Target: Trm112 family protein from *Wenzhouxiangella* sp. XN201 (possibly one domain of it).

Target sequence: MPDPLLDILVCPVSHEPLRPLEKRRLKALNQRIDSGDVQYVDHSDVTETARDALITRDDKVIYLVFDGIPVLLPDRGIGTTQFTDPL

Starting binder, a 69-residue minibinder: SDEREELYRIFRELARRAVRRYGPDYGDPDELIDRLAELAMDVFEEEPDPALGVTRAFTLLIQILAARQ

Here is the predicted structure of the unmutated complex.
Amino acid sequence: MPDPLLDILVCPVSHEPLRPLEKRRLKALNQRIDSGDVQYVDHSDVTETARDALITRDDKVIYLVFDGIPVLLPDRGIGTTQFTDPL
Amino acid sequence: SDEREELYRIFRELARRAVRRYGPDYGDPDELIDRLAELAMDVFEEEPDPALGVTRAFTLLIQILAARQ
């Protein structure tokens, strides 16, 4: 269910505006999560795939959304620079 | 005001989702949900930038509930 507040959220670290990660890129992210190839910014492994995600407007950081809850914790960002083959 | 009441309902729904996913197995969940929504409103109202305020309220709710795991 769309949530009107999700449109105005910002990154908890950089304050960059967040936008939904498009479906094709989310599918690619989930495939890499399933392969064990994705880490949060604190270098821990991402182990759960998500049906939604948000990305900063500058494409630098992704935050997963579980059950309509964006996990906007500084140490639970997913840096896009870890991907040598961009999403 | 109607705008404040609508924002409270939104924070309450987010609190409900967060308690369902992360919350304790004990106690009255409705009481916890209400208290978290009130806290989120307090955090939002202290921040002059509405977008940052919403984000900080969301972050606080998750931090509180995730620390109980």
């Amino acid at each position: 269910m769309p949530d009107p507040l999700l449109d105005i959220l910002v990154c908890p670290v950089s304050h960059e505006p967040l936008r939904p990660l498009e479906k094709r890129r989310l599918k690619a992210l989930n495939q890499r999560i399933d392969s064990g190839d994705v880490q949060y910014v604190d270098h821990s492994d991402v182990t759960e795939t998500a049906r939604d995600a948000l990305i900063t407007r500058d494409d630098k950081v992704i935050y997963l959304v579980f059950d309509g809850i964006p996990v906007l914790l500084p140490d639970r960002g997913i840096g896009t620079t870890q991907f040598t083959d961009p999403l | 005001s109607d705008e404040r009441e609508e924002l409270y309902r939104i924070f309450r729904e987010l609190a409900r989702r967060a308690v369902r996913r992360y919350g304790p197995d004990y106690g009255d969940p409705d009481e916890l949900i209400d208290r978290l929504a009130e806290l989120a409103m307090d955090v939002f109202e202290e921040e002059p930038d509405p977008a940052l305020g919403v984000t900080r309220a969301f972050t606080l709710l998750i931090q509180i509930l995730a620390a109980r795991q």

Every structure and every verdict on binding here was computed; nothing was measured in the lab.

The first mutant changed isoleucine 10 to valine, and its predicted binding was about the same as the starting design's, so the parent stayed as it was. Ile10 sat on helix 1 of the binder, against the target's Leu5. Val10 kept that contact and also touched the target's Pro2. Both side chains are greasy and differ little in size, which probably explains the small effect.

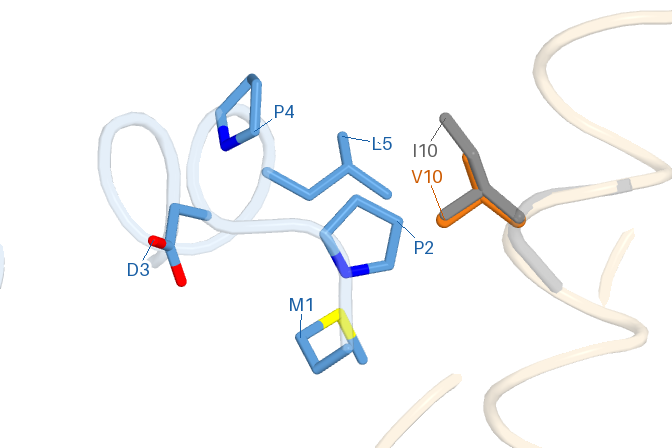
Isoleucine 10 to valine on the binder, with the old side chain in gray, the new one in orange and the target's Met1, Pro2, Asp3, Pro4 and Leu5 in blue. Each close-up shows one of several predicted models, with close polar atoms joined by dashes; some don't hold up in repeat predictions, and the text doesn't count them.

Next came phenylalanine 11 to leucine, which was predicted to weaken binding; the parent was kept. Phe11, on helix 1, had no steady contact with the target, and the mutant's predicted complex was too uncertain to read new contacts from. The interface therefore does not explain the result. Possibly the aromatic ring supported the binder's own fold.

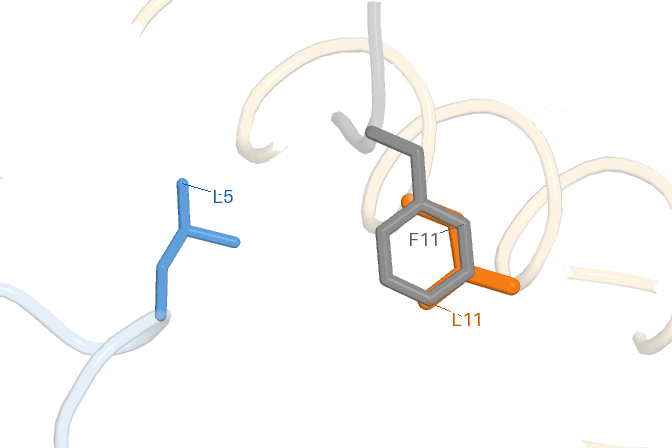
Phenylalanine 11 to leucine on the binder, shown with the target's Leu5.

The third mutant carried two edits, arginine 17 to tyrosine and threonine 55 to valine. Together they were predicted to weaken binding, and neither was carried forward. In the parent, Arg17 on helix 1 hydrogen-bonded to the backbone of the target's Gly68 and lay against its Ile69. Thr55 on helix 3 hydrogen-bonded to the backbone of the target's Val10 and touched Val10 and Pro12. Valine cannot make a side-chain hydrogen bond, and tyrosine lacks arginine's positive charge; either loss may have mattered, but the pair cannot be separated.

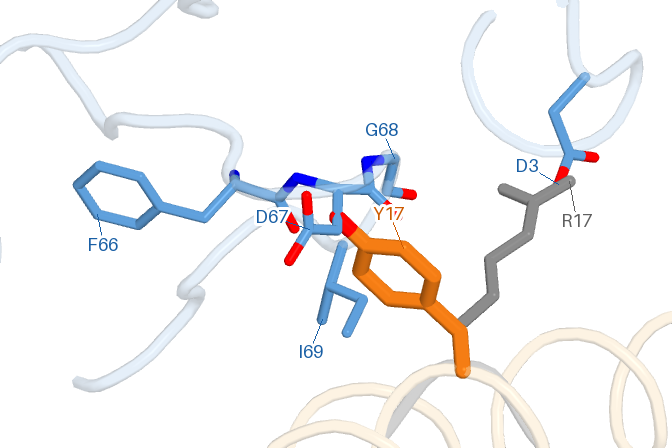
Arginine 17 to tyrosine, laid onto the earlier design's pose, with the target's Asp3, Phe66, Asp67, Gly68 and Ile69.

Arginine 17 to tryptophan was then tried alone, and this too was predicted to weaken binding, leaving the parent unchanged. Arg17 had the same hydrogen bond to the target's Gly68 backbone and the same contact with Ile69 to lose. No reliable arrangement was predicted for Trp17. A likely reason is that tryptophan, though large, has no positive charge to offer near the target's acidic residues.

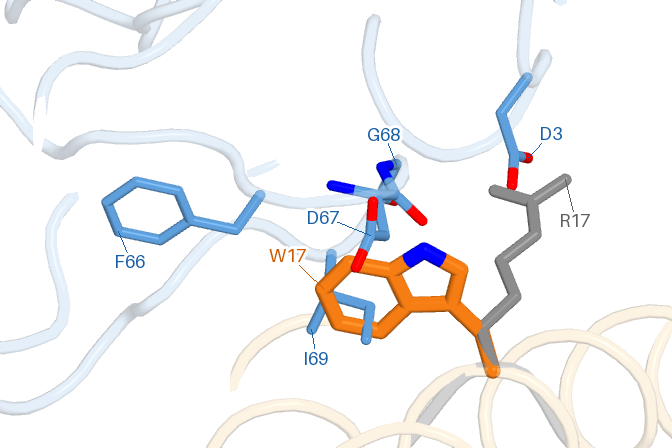
Arginine 17 to tryptophan, laid onto the earlier design's pose, with the target's Asp3, Phe66, Asp67, Gly68 and Ile69.

With leucine 52 to glycine, the mutant was predicted to bind more weakly, and the edit was dropped. Leu52, on helix 3, rested against the target's His15. Glycine has no side chain with which to replace that contact, and it also tends to loosen helices; either could account for the loss. The new complex was not predicted with confidence.

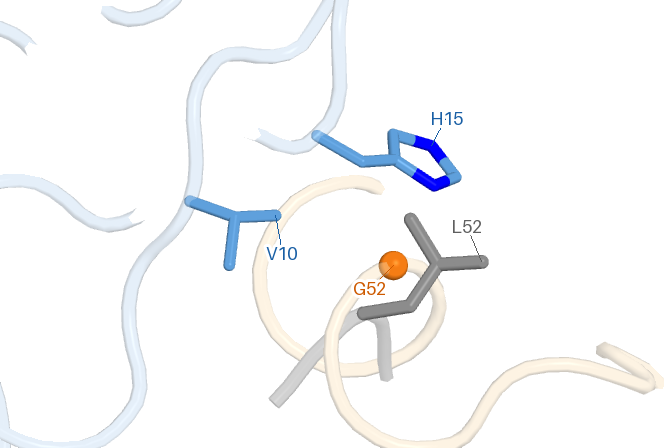
Leucine 52 to glycine on the binder, shown with the target's Val10 and His15.

Alanine 18 to aspartate was predicted to weaken binding, so the parent carried on without it. Ala18, on helix 1, only grazed the target's Ile69. Aspartate is larger and negatively charged, probably a poor match for a greasy isoleucine. Its actual contacts remained unknown, because the predicted pose was not dependable.

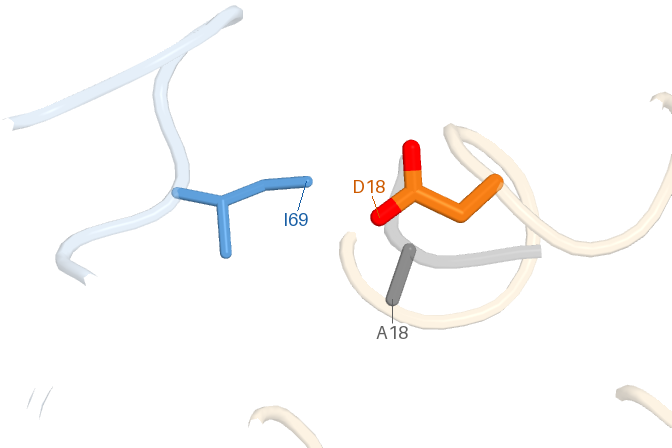
Alanine 18 to aspartate, laid onto the earlier design's pose, with the target's Ile69.

Glutamine 63 to glutamate was predicted to strengthen binding, and this mutant became the new parent. Gln63, near the end of helix 3, lay against the target's Leu73, and Glu63 did the same. The edit added a negative charge at nearly constant size. Elsewhere, the binder's Val54 gained a contact with the target's Ile8, but the contacts do not clearly explain the gain.

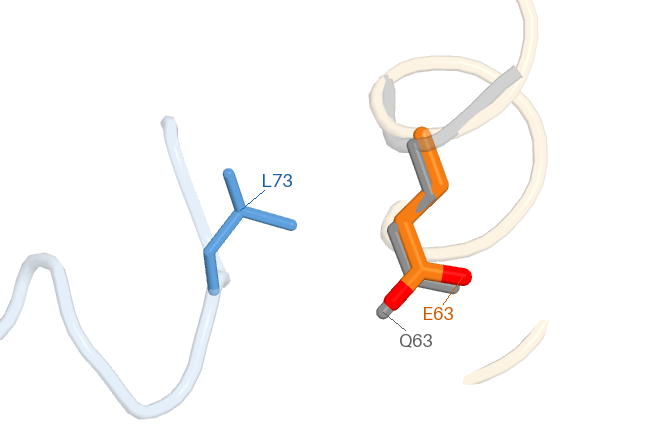
Glutamine 63 to glutamate on the binder, shown with the target's Leu73.

Two edits followed on that parent, alanine 18 to asparagine and threonine 59 to aspartate. The double mutant was predicted to weaken binding by a large margin and was set aside. Ala18 made only slight contact with the target's Ile69, while Thr59 on helix 3 hydrogen-bonded to the backbone of the target's Leu72. Neither new side chain could be placed with confidence. Exchanging a neutral threonine for a charged aspartate may have disturbed that hydrogen bond, though the share of each edit is unknown.

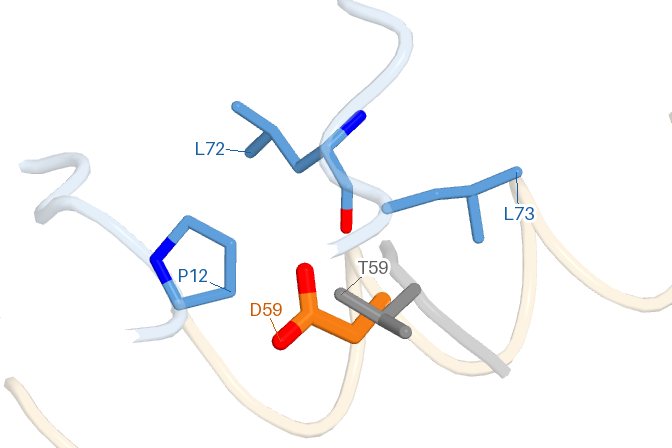
Threonine 59 to aspartate, laid onto the earlier design's pose, with the target's Pro12, Leu72 and Leu73.

Another pair joined arginine 17 to methionine with threonine 55 to methionine, and it was predicted to weaken binding; the parent held. By now Arg17 also formed a salt bridge with the target's Asp3, besides its hydrogen bond to the Gly68 backbone and its contacts with Gly68 and Ile69. Thr55 still hydrogen-bonded to the target's Val10 backbone. Methionine is uncharged and a poor hydrogen-bonding partner, so it probably could not stand in for either residue, but the two effects were not isolated.

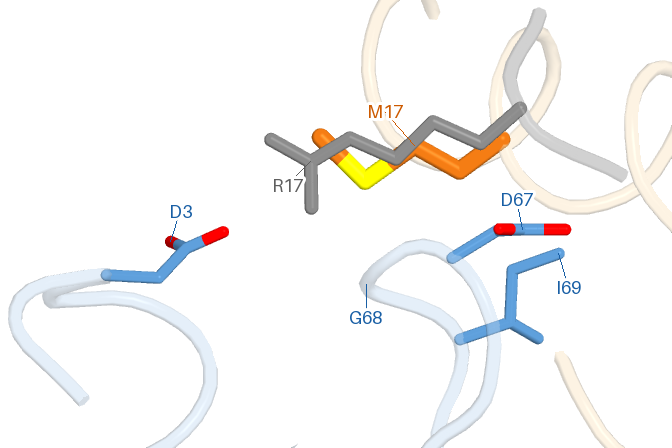
Arginine 17 to methionine, laid onto the earlier design's pose, with the target's Asp3, Asp67, Gly68 and Ile69.

The tenth mutant combined arginine 17 to lysine with alanine 51 to glutamine. It was predicted to weaken binding, and the parent did not change. Lysine retains the positive charge that faced the target's Asp3. Ala51, on helix 3, lightly touched the target's Ile8 and Val10, where the longer, polar glutamine may have fitted poorly. That is only a suggestion, since the edits came together and the new pose was unclear.

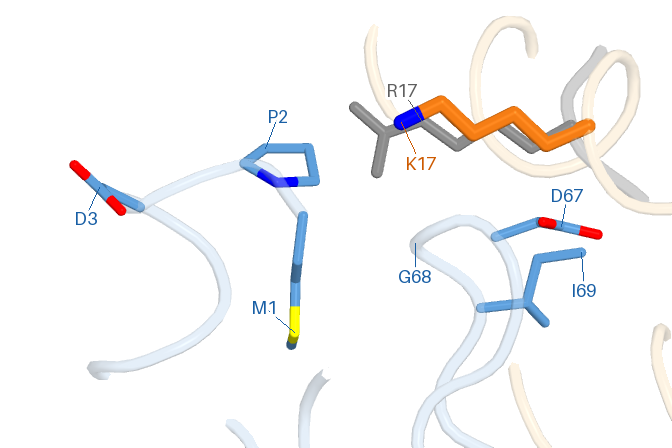
Arginine 17 to lysine on the binder, shown with the target's Met1, Pro2, Asp3, Asp67, Gly68 and Ile69.

Leucine 52 to phenylalanine left predicted binding about the same, and the parent kept its leucine. Leu52 touched the target's His15; Phe52 touched both His15 and Pro12. Meanwhile, the binder's Phe58 gained the target's Ile69 but lost Leu5 and Leu72. These shifts may have offset one another.

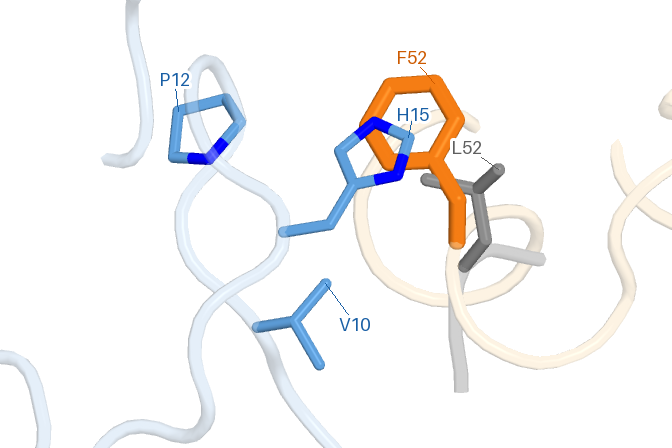
Leucine 52 to phenylalanine on the binder, shown with the target's Val10, Pro12 and His15.

Alanine 51 to tyrosine, tested alone, was predicted to weaken binding and was not kept. The small Ala51 had only light contact with the target's Ile8 and Val10. Tyrosine is far bulkier, and crowding is a plausible cause, although the mutant's interface was too poorly defined to show it.

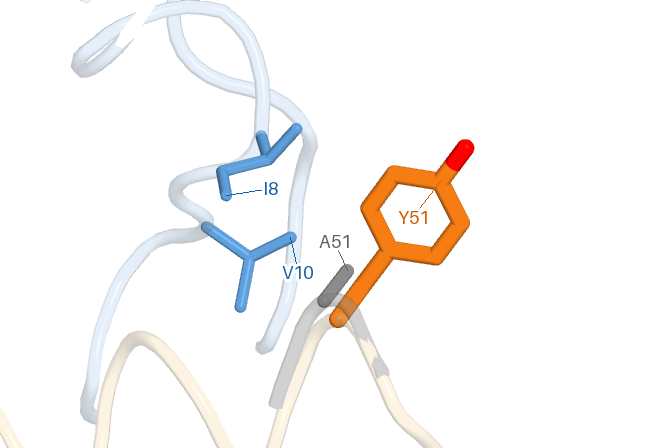
Alanine 51 to tyrosine on the binder, shown with the target's Ile8 and Val10.

Arginine 17 to lysine returned, this time with phenylalanine 58 to leucine. The pair was predicted to strengthen binding by a large margin, and both edits entered the parent. Lys17 kept contact with the target's Ile69 but not the salt bridge to Asp3 or the hydrogen bond to Gly68. On helix 3, Phe58 had covered the target's Leu5, Leu9, Pro70 and Leu72; Leu58 only brushed Pro70 and Leu72. Binder residues Ile10 and Leu14 gained the target's Pro4 and Pro2, respectively. On balance the listed contacts do not account for so large a gain, and the credit cannot be divided.

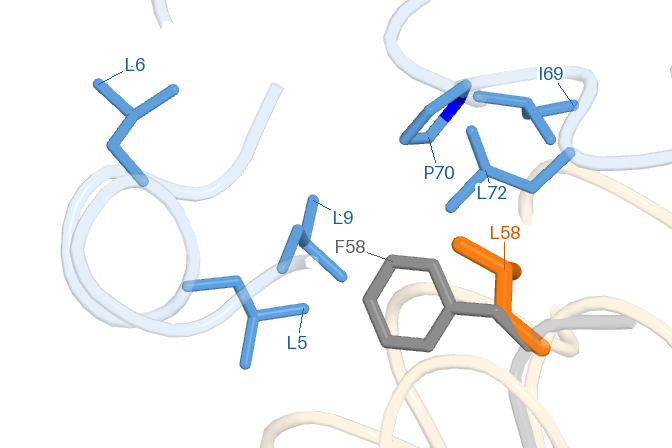
Phenylalanine 58 to leucine on the binder, shown with the target's Leu5, Leu6, Leu9, Ile69, Pro70 and Leu72.

Leucine 7 to valine and isoleucine 10 to phenylalanine were made together on helix 1. This mutant was predicted to strengthen binding and became the parent. Leu7 had no steady target contact, whereas Val7 met the target's Leu5. Ile10 had touched the target's Pro4 and Leu5; Phe10 touched Asp3, Leu5 and Leu6. Contacts from the binder's Leu14 to Pro2 and Val54 to Leu5 were lost. The larger aromatic ring probably suited this greasy patch, but the valine may have helped too.

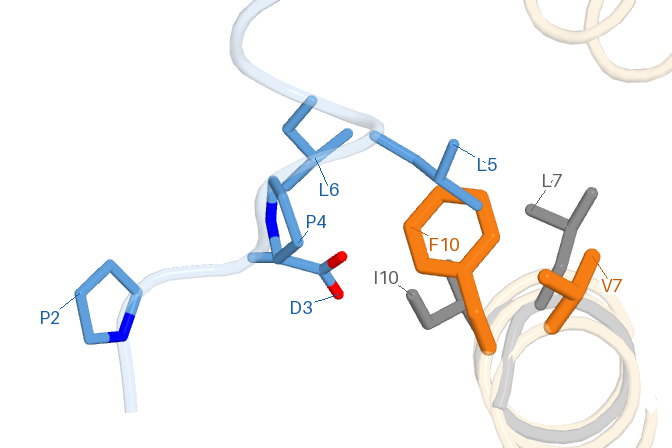
Leucine 7 to valine and isoleucine 10 to phenylalanine on the binder, shown with the target's Pro2, Asp3, Pro4, Leu5 and Leu6.

Proline 50 to glutamate was predicted to weaken binding, so the proline remained. Pro50, on helix 3, had scarcely met the target's Ile8. Glu50 made fuller contact with it, and the binder's Leu58 gained the target's Leu9. More contact did not help here, perhaps because a charged side chain is a poor partner for isoleucine.

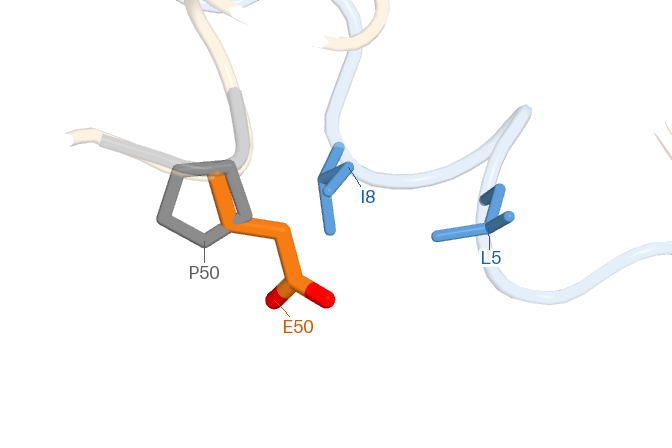
Proline 50 to glutamate on the binder, shown with the target's Leu5 and Ile8.

Alanine 51 to methionine was predicted to weaken binding by a large margin, and the parent stayed put. Ala51 now sat against the target's Ile8; Met51 reached both Ile8 and Val10. The extra contact would not suggest a loss, so the likelier problem is the size of methionine at a close-fitting position.

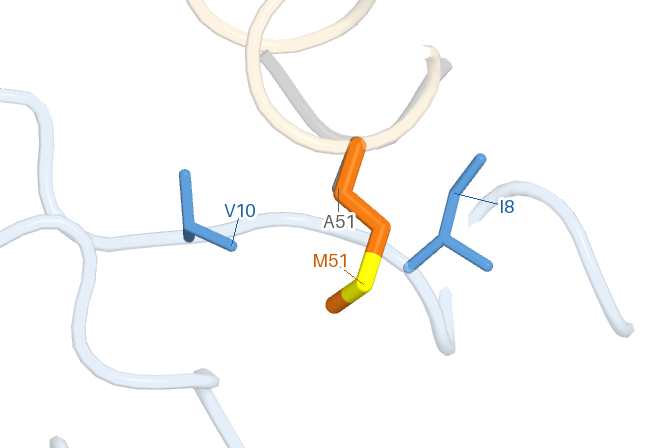
Alanine 51 to methionine on the binder, shown with the target's Ile8 and Val10.

Alanine 51 to serine was paired with arginine 68 to leucine, and the double mutant was predicted to strengthen binding; both edits were carried forward. Ser51 kept its contact with the target's Ile8 and added a hydrogen bond to that residue's backbone. Arg68, near the end of helix 3, had hardly touched the target's Asp75, and Leu68 had no steady contact. The small, polar serine offers the clearer reason, though the leucine's part was not tested separately.

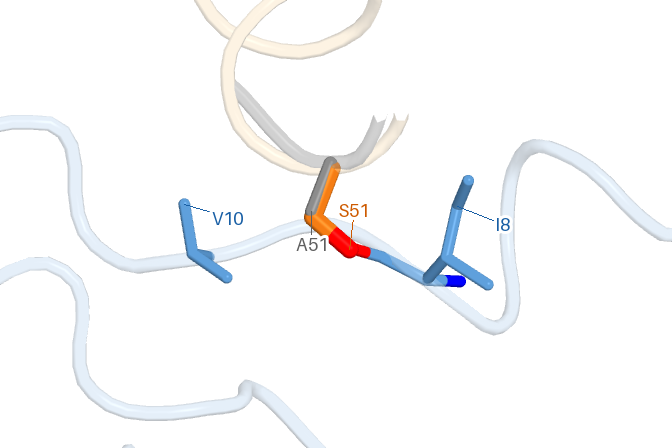
Alanine 51 to serine on the binder, shown with the target's Ile8 and Val10.

Valine 7 to isoleucine, together with leucine 14 to valine, gave predicted binding about the same as the parent's, and neither edit was adopted. Ile7 still met the target's Leu5. The shorter Val14 lost Leu14's contact with the target's Ile69, and the binder's Arg21 no longer packed against Asp67. Those losses evidently cost little overall, or were offset.

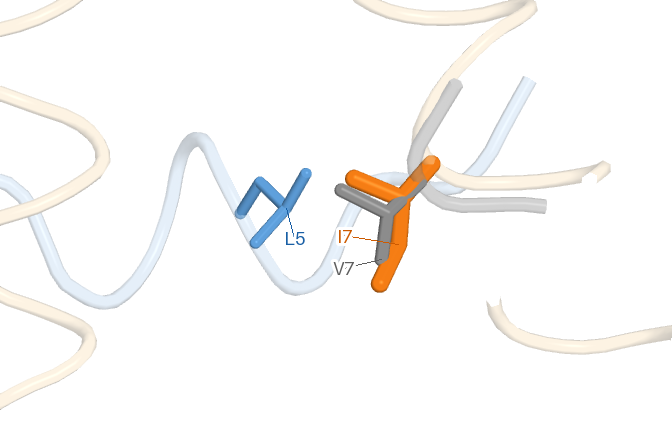
Valine 7 to isoleucine on the binder, shown with the target's Leu5.

Isoleucine 62 to leucine was predicted to strengthen binding, and the edit was kept. Ile62, on helix 3, had touched the target's Ile69, Val71 and Leu73; Leu62 kept only the last two. The binder's Arg21 also lost packing against Asp67. Leucine is as greasy as isoleucine but differently branched, which may have suited the site, yet the contacts themselves do not explain the gain.

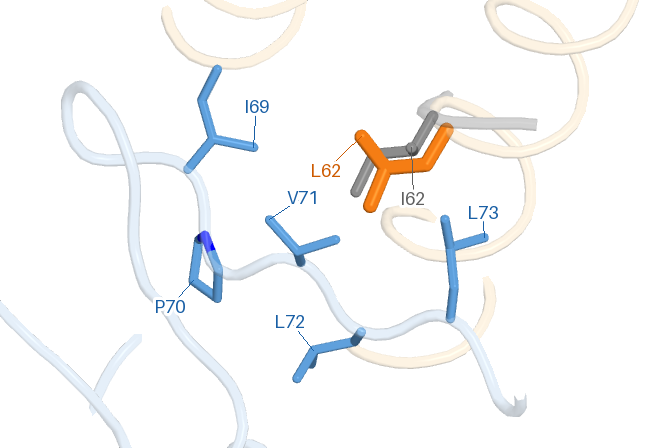
Isoleucine 62 to leucine on the binder, shown with the target's Ile69, Pro70, Val71, Leu72 and Leu73.

This last mutant was the best overall, with predicted binding far stronger than the starting design's. It carried valine 7, phenylalanine 10, lysine 17, serine 51, leucine 58, leucine 62, glutamate 63 and leucine 68.

Final binder: SDEREEVYRFFRELARKAVRRYGPDYGDPDELIDRLAELAMDVFEEEPDPSLGVTRALTLLLEILAALQ

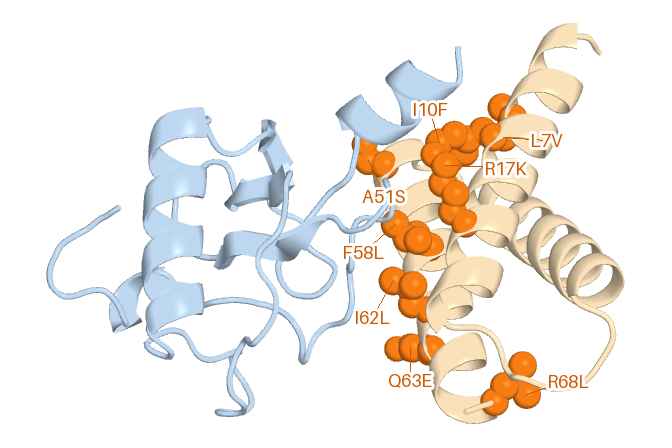
The whole final complex, with the target in pale blue, the binder in pale orange and the side chains that differ from the start as orange spheres.

What the predictions favored was a mostly greasy binder face with a few well-placed polar groups. On helix 1, positions 7 and 10 met the target's Leu5 and its neighbors: valine or isoleucine served at 7, and phenylalanine looked promising at 10, though it was tested only alongside valine 7. Position 17 favored a positive charge. Tryptophan alone was predicted to do worse, while lysine did well in one pair and poorly in another. Arg21, never varied, formed salt bridges with the target's Glu48 and Asp67 and is worth keeping.

On helix 3, position 51 called for a small side chain: serine was favored, while tyrosine and methionine were not. Position 52 needed a greasy side chain beside the target's His15, either leucine or phenylalanine, rather than glycine. Thr55 and Thr59 hydrogen-bonded to the backbones of the target's Val10 and Leu72, and every mutant that replaced either was predicted to do worse, always with a second edit present. Leucine was favored at 62 and, with lysine 17, at 58. Glutamate was favored at 63 but not at 50, beside the target's Ile8. Charge at position 18, near Ile69, is also best avoided. Finally, more contacts did not reliably mean stronger predicted binding: fit and chemistry need weighing too.